# Side-chain swaps in a minibinder against a topoisomerase C-terminal repeat-containing protein

The target, a topoisomerase C-terminal repeat-containing protein from Enterobacterales, shown possibly as a single domain: MGSCAAPSAKGDDKFITTDYLQQCPVKCPSCGSELVMTPKTCACTGCQFKIWLEVRGKKLTEKQAEKLIGKGKTDVIKGFKSKKNDDTYSMIVTLKNAQTGELGFEYPPRDPLKGLNVSMPKELKL

The starting minibinder, 66 residues long: SMSPDEIMDEGKRIFDEQKAKNGGDADIAAPFAQGQFQSLVNKNIPDIATAEKLIDDYDKFLDDNS

Predicted structure:
């Protein structure tokens, strides 16, 4: 729990980290074992499940990683930089394979009238 | 099973394939390539320092070739 927002206890009032960084607050989605979170990864202590916490230059927050592991996907993450222009784009990071930790991605649903390629008639008669 | 060099070469092929599938759109291709590359590293590279270097090198490759 070390870098998490709140201290946690393993049998006392303060969490004390030993020779590894911290336990992840969620359990492995494949085997249910403890996860260990470092600044770069969250890896299972009991199987091969492992995720990398940085996606296209953005590091997942602890809460985003918890949701990804616990719910199988994040909320929409904004602010990914487009390489084609100066715009940003959004994605949902998914857990494509819960046994291995392989990440997948979804684009959020678009408004059916996105970008309005349908012209309004100059006459708005009904 | 796969060496670091073999993993990097496969990563480069994956990115080219993802671009080809997506009309050259690196913004779409790069996340999917990165996810697949990370899975290859996890499966083949138990040493964390080696794995981190490969991940960092691939991220740079994606940035340089996007």
């Amino acid at each position: 729990m070390g870098s998490c927002a709140a201290p946690s206890a393993k049998g006392d009032d303060k969490f004390i980290t030993t020779d590894y960084l911290q336990q992840c607050p969620v359990k492995c989605p494949s085997c249910g074992s403890e996860l260990v979170m470092t600044p770069k990864t969250c890896a299972c202590t009991g199987c091969q499940f492992k995720i990398w916490l940085e996606v296209r230059g953005k590091k997942l927050t602890e809460k985003q990683a918890e949701k990804l592991i616990g719910k199988g996907k994040t909320d929409v993450i904004k602010g990914f930089k487009s390489k084609k222009n100066d715009d940003t784009y959004s994605m949902i990071v998914t857990l494509k394979n819960a046994q291995t930790g392989e990440l997948g991605f979804e684009y959020p649903p678009r408004d059916p009238l996105k970008g309005l390629n349908v012209s309004m008639p100059k006459e708005l008669k009904l | 099973s796969m060496s670091p060099d073999e993993i990097m070469d496969e990563g480069k092929r994956i990115f080219d394939e993802q671009k080809a599938k997506n009309g050259g759109d690196a913004d779409i291709a790069a996340p999917f390539a990165q996810g697949q590359f990370q899975s290859l590293v996890n499966k083949n590279i138990p040493d964390i320092a080696t794995a981190e270097k490969l991940i960092d090198d691939y991220d740079k490759f994606l940035d340089d070739n996007s």

The binder met the target through its second and third helices. The site included the target's strand residues Trp52, Tyr89, Met91 and Phe105, with charged loop residues such as Glu54, Arg56 and Lys83 nearby.

All structures and binding effects described here were computed, not measured. Each mutant was made from and compared with the best design so far, called the template.

## p.Pro31Glu

With p.Pro31Glu, the modelled interaction got much weaker. In helix 2, Pro31 had rested against the target's Arg56, Met91 and Phe105. Glutamate hydrogen-bonded to target Tyr89 and Tyr107 but left Phe105, and binder Asp63 lost its salt bridge to Arg56. The new bonds probably could not repay the cost of stripping water from a carboxylate.

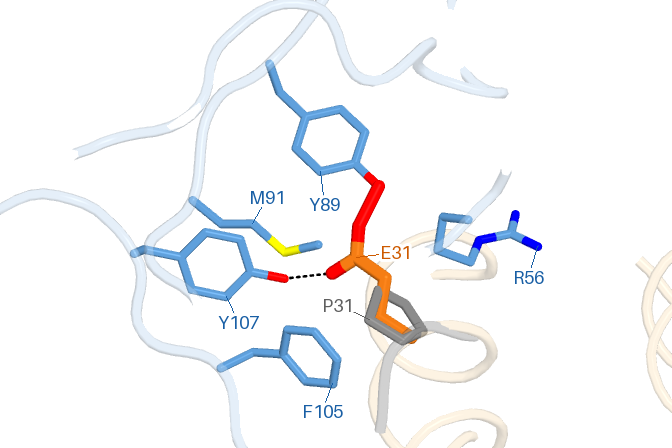
The p.Pro31Glu swap (old side chain gray, new one orange) among target Arg56, Tyr89, Met91, Phe105 and Tyr107 (blue). The close-ups each come from a single predicted structure, whose polar contacts are dashed; the text follows the consensus of the predictions, so the two can differ.

## p.Asp59Asn

The helix 3 swap p.Asp59Asn was predicted to be tolerated, with no clear gain. Asparagine removed a like-charge pairing with target Glu54, while binder Asp27 lost a hydrogen bond to the backbone of target Lys83. These effects may have cancelled, and the template stayed.

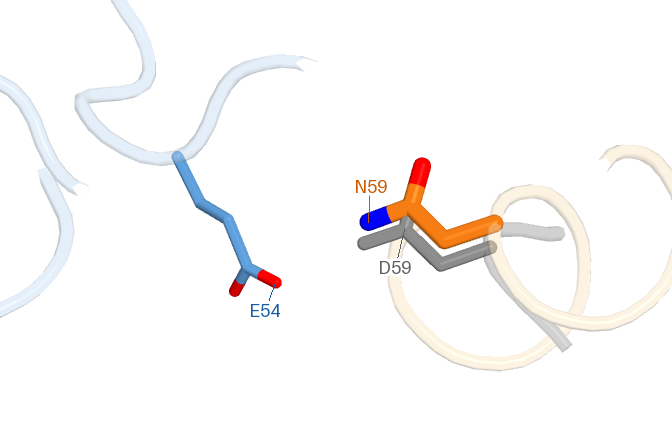
The p.Asp59Asn swap beside target Glu54.

## p.Asn42Lys and p.Asp56Glu

Together, p.Asn42Lys and p.Asp56Glu were predicted to be severely damaging. Binder Asn42 had hydrogen-bonded to the target's Trp52 and Lys50 backbone, whereas binder Asp56 only grazed target Lys40. Placing lysine beside Lys50 was the likelier problem, but the mutant could not be positioned reliably, so this remained a guess.

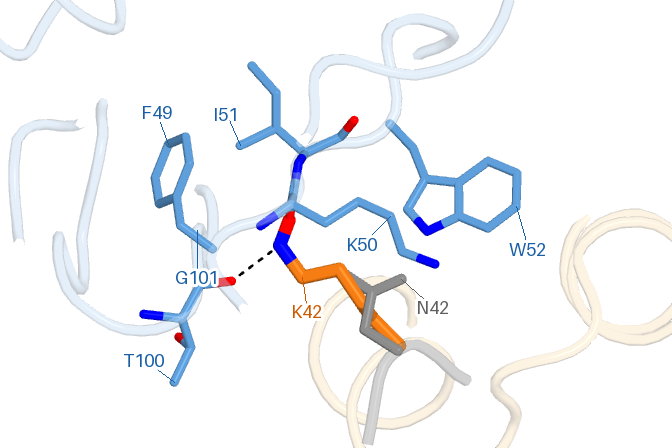
The p.Asn42Lys swap near target Lys50, Trp52 and Thr100.

## p.Gln34Met and p.Ile48Leu

The mutant carrying p.Gln34Met and p.Ile48Leu was expected to be a stronger binder and became the template. Met34 traded glutamine's hydrogen bond to the backbone of target Arg56 for packing against that residue. In helix 3, Leu48 settled on target Trp52, which isoleucine had only brushed. Binder Gln38 and Asp59 also gained hydrogen bonds to target Glu54 and Arg56, respectively. Closer nonpolar contact may have helped, though neither swap was tested alone.

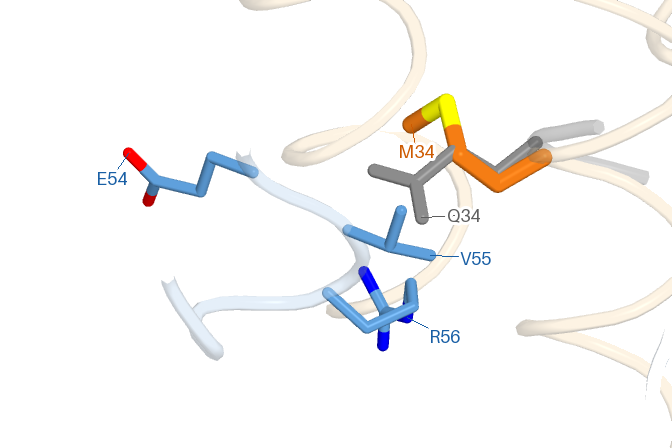
The p.Gln34Met swap beside target Glu54, Val55 and Arg56.

## p.Pro31Met

On its own, p.Pro31Met was predicted to be advantageous, and it was carried forward. In this template, proline touched only the target's Phe105, while methionine also reached Phe80, Tyr89 and Met91. A longer, flexible, nonpolar side chain apparently filled this hydrophobic pocket better.

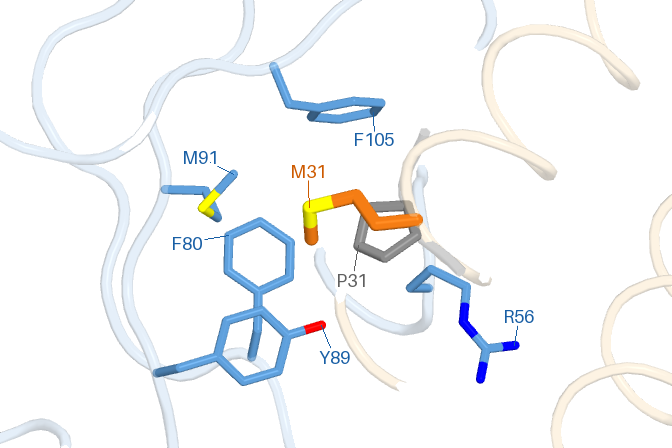
The p.Pro31Met swap among target Phe80, Tyr89, Met91 and Phe105.

## p.Met31Glu, p.Phe32Ala and p.Asn42Arg

Combining p.Met31Glu, p.Phe32Ala and p.Asn42Arg made the modelled interaction far weaker. No dependable binding geometry emerged. The swaps put charge at the pocket position, removed a ring that had lain against target Phe105, and replaced the hydrogen-bonding asparagine beside target Lys50. Any of these could have contributed.

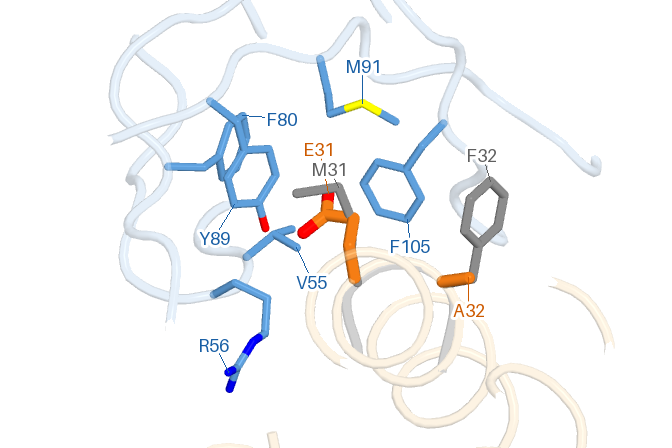
The p.Met31Glu and p.Phe32Ala swaps, overlaid on the template's pose, near target Phe80, Tyr89, Met91 and Phe105.

## p.Gln36Arg

The p.Gln36Arg mutant was expected to be a much weaker binder. Gln36, in helix 2, had made only glancing contact with target Glu102. Arginine might have seemed a natural partner for that acid, yet the mutant's placement was uncertain, and the contacts did not explain the loss.

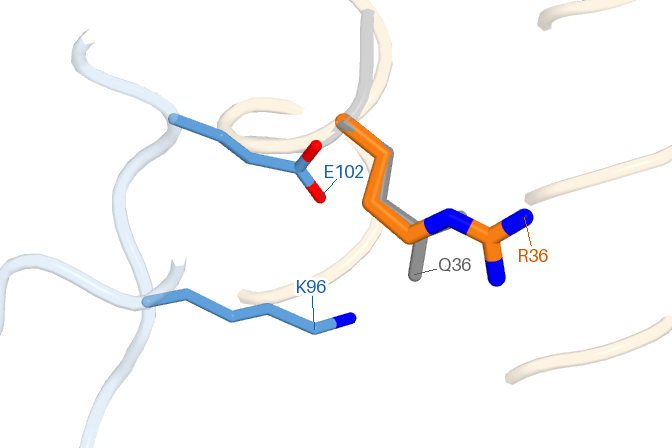
The p.Gln36Arg swap, overlaid on the template's pose, near target Lys96 and Glu102.

## p.Met31Asp, p.Ala49Glu and p.Asp59Gln

The modelled interaction got weaker with p.Met31Asp, p.Ala49Glu and p.Asp59Gln. Asp31 formed a salt bridge with target Arg56 and hydrogen bonds to Tyr89 and Tyr107, but lost Phe80. Binder Gln59 kept a hydrogen bond to Arg56 without aspartate's salt bridge, and position 49 stayed off the interface. Charge in the pocket was again a plausible cause, though not isolated here.

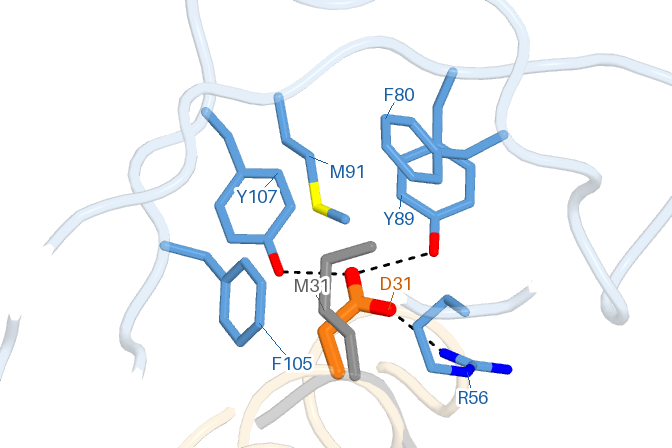
The p.Met31Asp swap among target Arg56, Phe80, Tyr89 and Tyr107.

## p.Asp27Ser

Predicted binding hardly changed with p.Asp27Ser, which was not kept. Serine preserved aspartate's hydrogen bonds to target Ser82 and the Lys83 backbone, although packing against Lys84 and Tyr89 disappeared, as did binder Asp25's salt bridge to Lys84. Hydrogen bonding seemed to matter more than charge here.

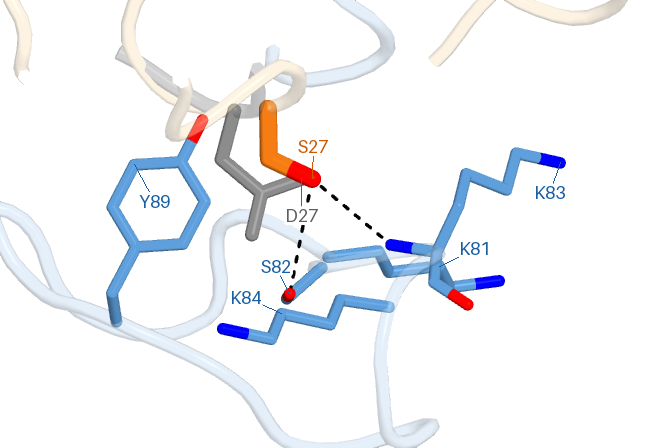
The p.Asp27Ser swap beside target Ser82, Lys83, Lys84 and Tyr89.

## p.Gly35Phe

The helix 2 swap p.Gly35Phe was predicted to be damaging. Glycine had sat lightly against target Glu102, Leu103 and Phe105, whereas phenylalanine pressed on Val55, Leu103, Gly104 and Phe105. Despite the added contact, the ring may have crowded a spot where the helix needed to approach the target strand closely.

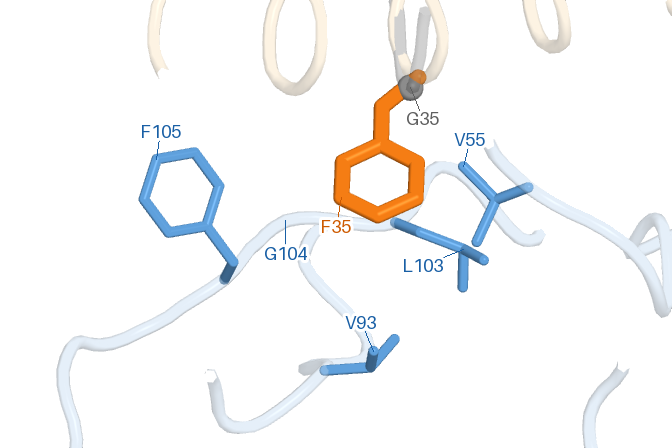
The p.Gly35Phe swap among target Val55, Leu103, Gly104 and Phe105.

## p.Met31Leu, p.Ser39Ala and p.Lys43Val

With p.Met31Leu, p.Ser39Ala and p.Lys43Val, the modelled interaction got stronger, and this mutant became the template. Leu31 retained methionine's pocket contacts and added target Arg56. Ala39 stayed against target Glu102 and gained Thr100, which Val43 also touched, unlike the lysine before it. Binder Asn42 added a hydrogen bond to the Thr100 backbone. Compact nonpolar groups may have let helix 2 sit closer, but the credit belonged to the set.

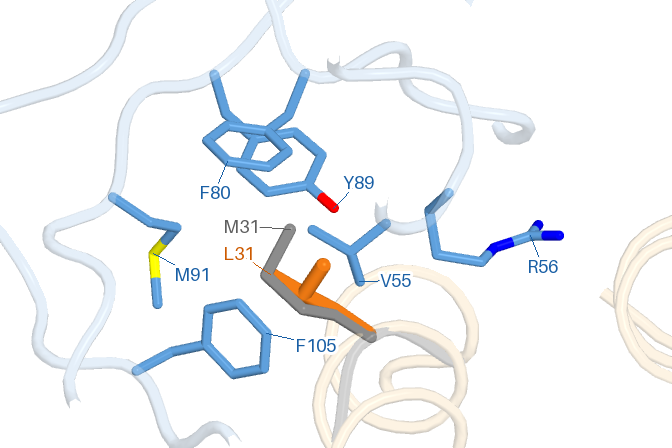
The p.Met31Leu swap among target Arg56, Phe80, Tyr89, Met91 and Phe105.

## p.Phe32Leu and p.Val43Ala

The pair p.Phe32Leu and p.Val43Ala was predicted to be tolerated, leaving the template in place. Leu32 only skimmed target Phe105, and Ala43 no longer reached target Thr100. The contacts of the larger side chains therefore appeared dispensable.

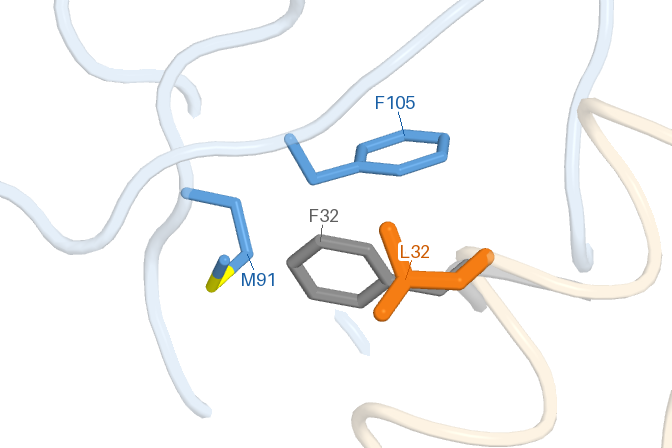
The p.Phe32Leu swap near target Met91 and Phe105.

## p.Ile7Val, p.Gln18Glu and p.Leu48Ile

The mutant with p.Ile7Val, p.Gln18Glu and p.Leu48Ile was expected to bind about as well as the template, which stayed. Both helix 1 positions lay off the interface, and Ile48 packed against target Trp52 as leucine had. This hinted that Met34 had mattered more than Leu48 when they entered together.

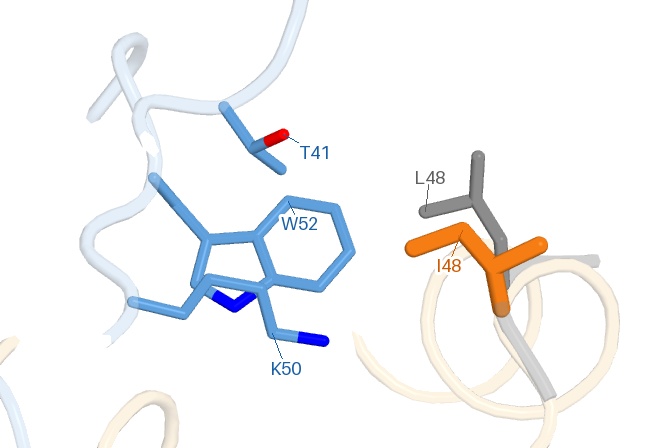
The p.Leu48Ile swap near target Thr41, Lys50 and Trp52.

## p.Asn42Glu, p.Leu48Ala and p.Ile55Gly

Introducing p.Asn42Glu, p.Leu48Ala and p.Ile55Gly gave a mutant expected to be a weaker binder. Glu42 gained a salt bridge to target Lys50 but lost asparagine's hydrogen bonds to the target backbone. Binder positions 48, 51 and 55 all lost their packing on target Trp52. Uncovering that ring probably hurt, and glycine may also have destabilized helix 3.

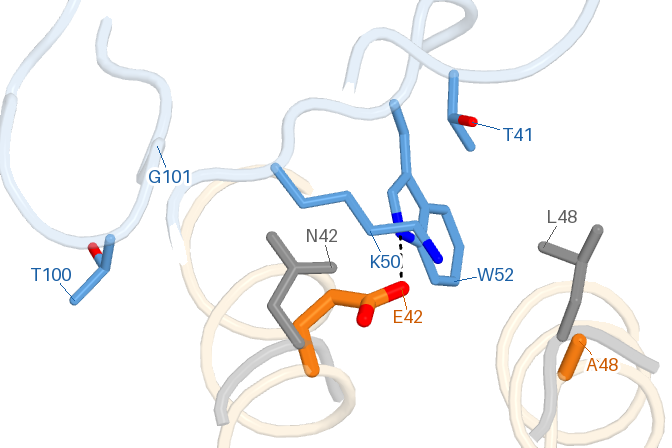
The p.Asn42Glu and p.Leu48Ala swaps around target Lys50, Trp52 and Thr100.

## p.Leu31Arg, p.Ala39Gly and p.Ser66Ala

The combination of p.Leu31Arg, p.Ala39Gly and p.Ser66Ala was predicted to be highly damaging. Arg31 hydrogen-bonded to target Tyr89 but lost Met91 and brought positive charge next to target Arg56. Gly39 loosened contact with target Thr100 and Glu102, as did the terminal Ala66 with target Lys83. Binder Asp27 also lost its bonds to target Ser82 and Lys83. The pocket may have suited positive charge no better than negative, though the swaps were not separated.

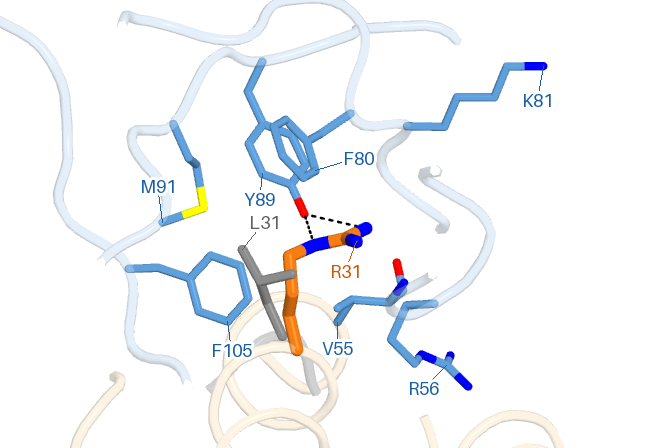
The p.Leu31Arg swap among target Arg56, Phe80, Tyr89, Met91 and Phe105.

## p.Leu31His

By itself, p.Leu31His made the modelled interaction much weaker. Histidine touched the same target residues as leucine and added a hydrogen bond to Tyr89, but binder Ile28, Met34 and Ala39 each lost some packing. A rigid, polar ring probably fitted the pocket poorly, even with the same neighbors.

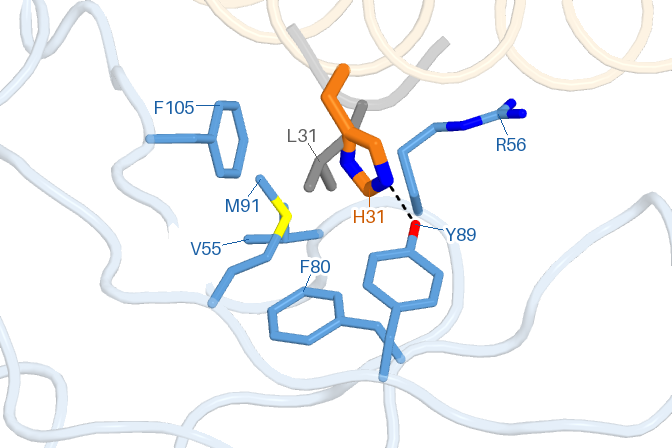
The p.Leu31His swap among target Arg56, Phe80, Tyr89, Met91 and Phe105.

## p.Ala30Arg, p.Leu31Ile and p.Ser66Ala

A much weaker binder was expected from p.Ala30Arg, p.Leu31Ile and p.Ser66Ala. Arg30 put like charge beside target Arg56, which alanine had scarcely touched. Ile31 gained target Val55 but missed Tyr89 and Met91, and Ala66 left target Lys83. Repulsion, isoleucine's branching near the backbone, or both could have been responsible.

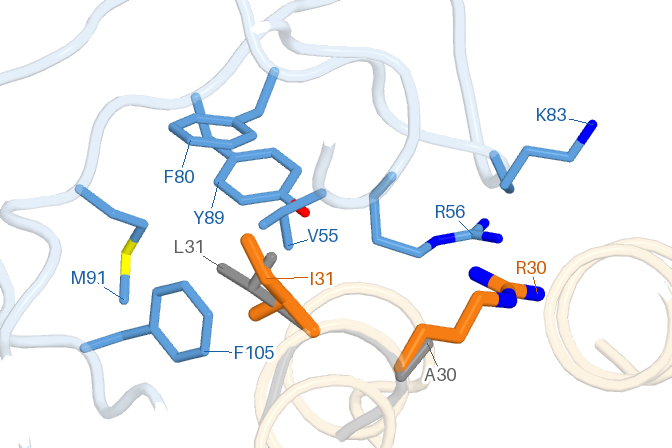
The p.Leu31Ile and p.Ala30Arg swaps near target Val55, Arg56, Lys83, Tyr89 and Met91.

## p.Leu48Asp

The p.Leu48Asp swap was predicted to be tolerated, without displacing the template. Aspartate exchanged packing on target Trp52 for a salt bridge to target Lys50. This position apparently could use either kind of contact.

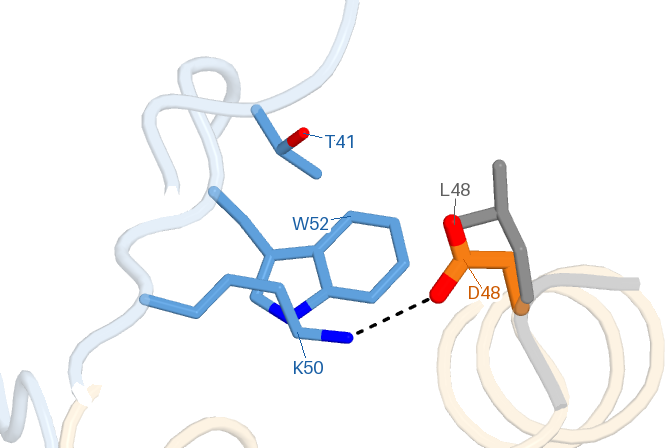
The p.Leu48Asp swap near target Lys50 and Trp52.

## p.Met34Trp and p.Gln36Tyr

Paired, p.Met34Trp and p.Gln36Tyr were predicted to be very damaging. Met34 had lain against target Val55 and Arg56, while Gln36 just grazed target Lys96, Glu102 and Leu103. The bulky rings may not have fitted, but the mutant lacked a trustworthy pose to confirm this.

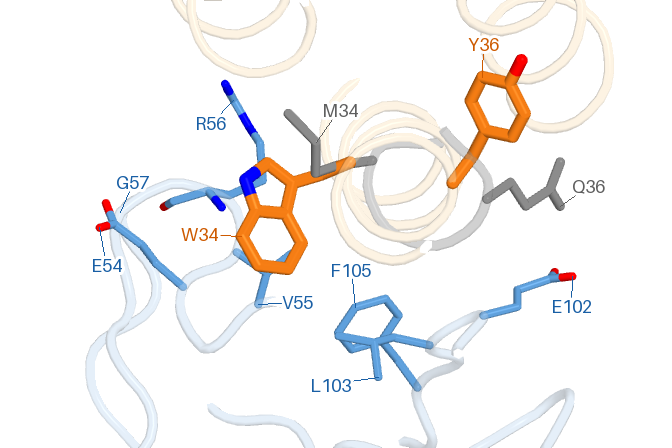
The p.Met34Trp and p.Gln36Tyr swaps, overlaid on the template's pose, near target Val55, Arg56, Glu102 and Leu103.

## The resulting design

The best design carried p.Pro31Leu, p.Gln34Met, p.Ser39Ala, p.Lys43Val and p.Ile48Leu: SMSPDEIMDEGKRIFDEQKAKNGGDADIAALFAMGQFQALVNVNIPDLATAEKLIDDYDKFLDDNS

It was expected to be a far stronger binder than the starting design, and its interface was modelled with confidence.

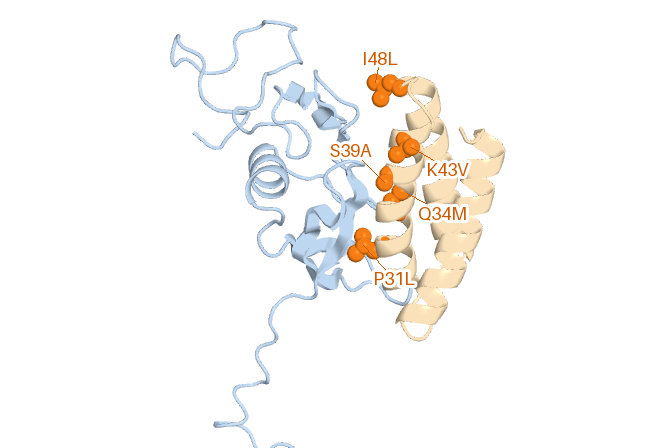
The final complex, with the target pale blue, the binder pale orange and the side chains changed from the start as orange spheres.

## What the predictions favored

Above all, the predictions favored leucine or methionine at binder position 31, filling the pocket formed by target Phe80, Tyr89, Met91 and Phe105. Every mutant with a charged or polar residue there fared worse, even when it gained hydrogen bonds, as did the one containing isoleucine.

Along helix 2, the favored design had Met34 against target Val55 and Arg56, glycine at 35, glutamine at 36, and alanine at 39 facing target Thr100 and Glu102. Its Asn42 hydrogen-bonded to target Trp52 and the nearby backbone, while Ala51 and Ile55 in helix 3 covered Trp52. Binder Asp59 and Asp63 paired with target Arg56, and aspartate or serine at 27 bonded to the target's Ser82 loop. Positions 32, 43 and 48 allowed some variation.

The predictions argued against bulk at 35 and arginine at 36. Less certainly, because these swaps came with others, they disfavored large rings at 34 and 36, positive charge at 30 or 42, and removing the nonpolar cover over target Trp52.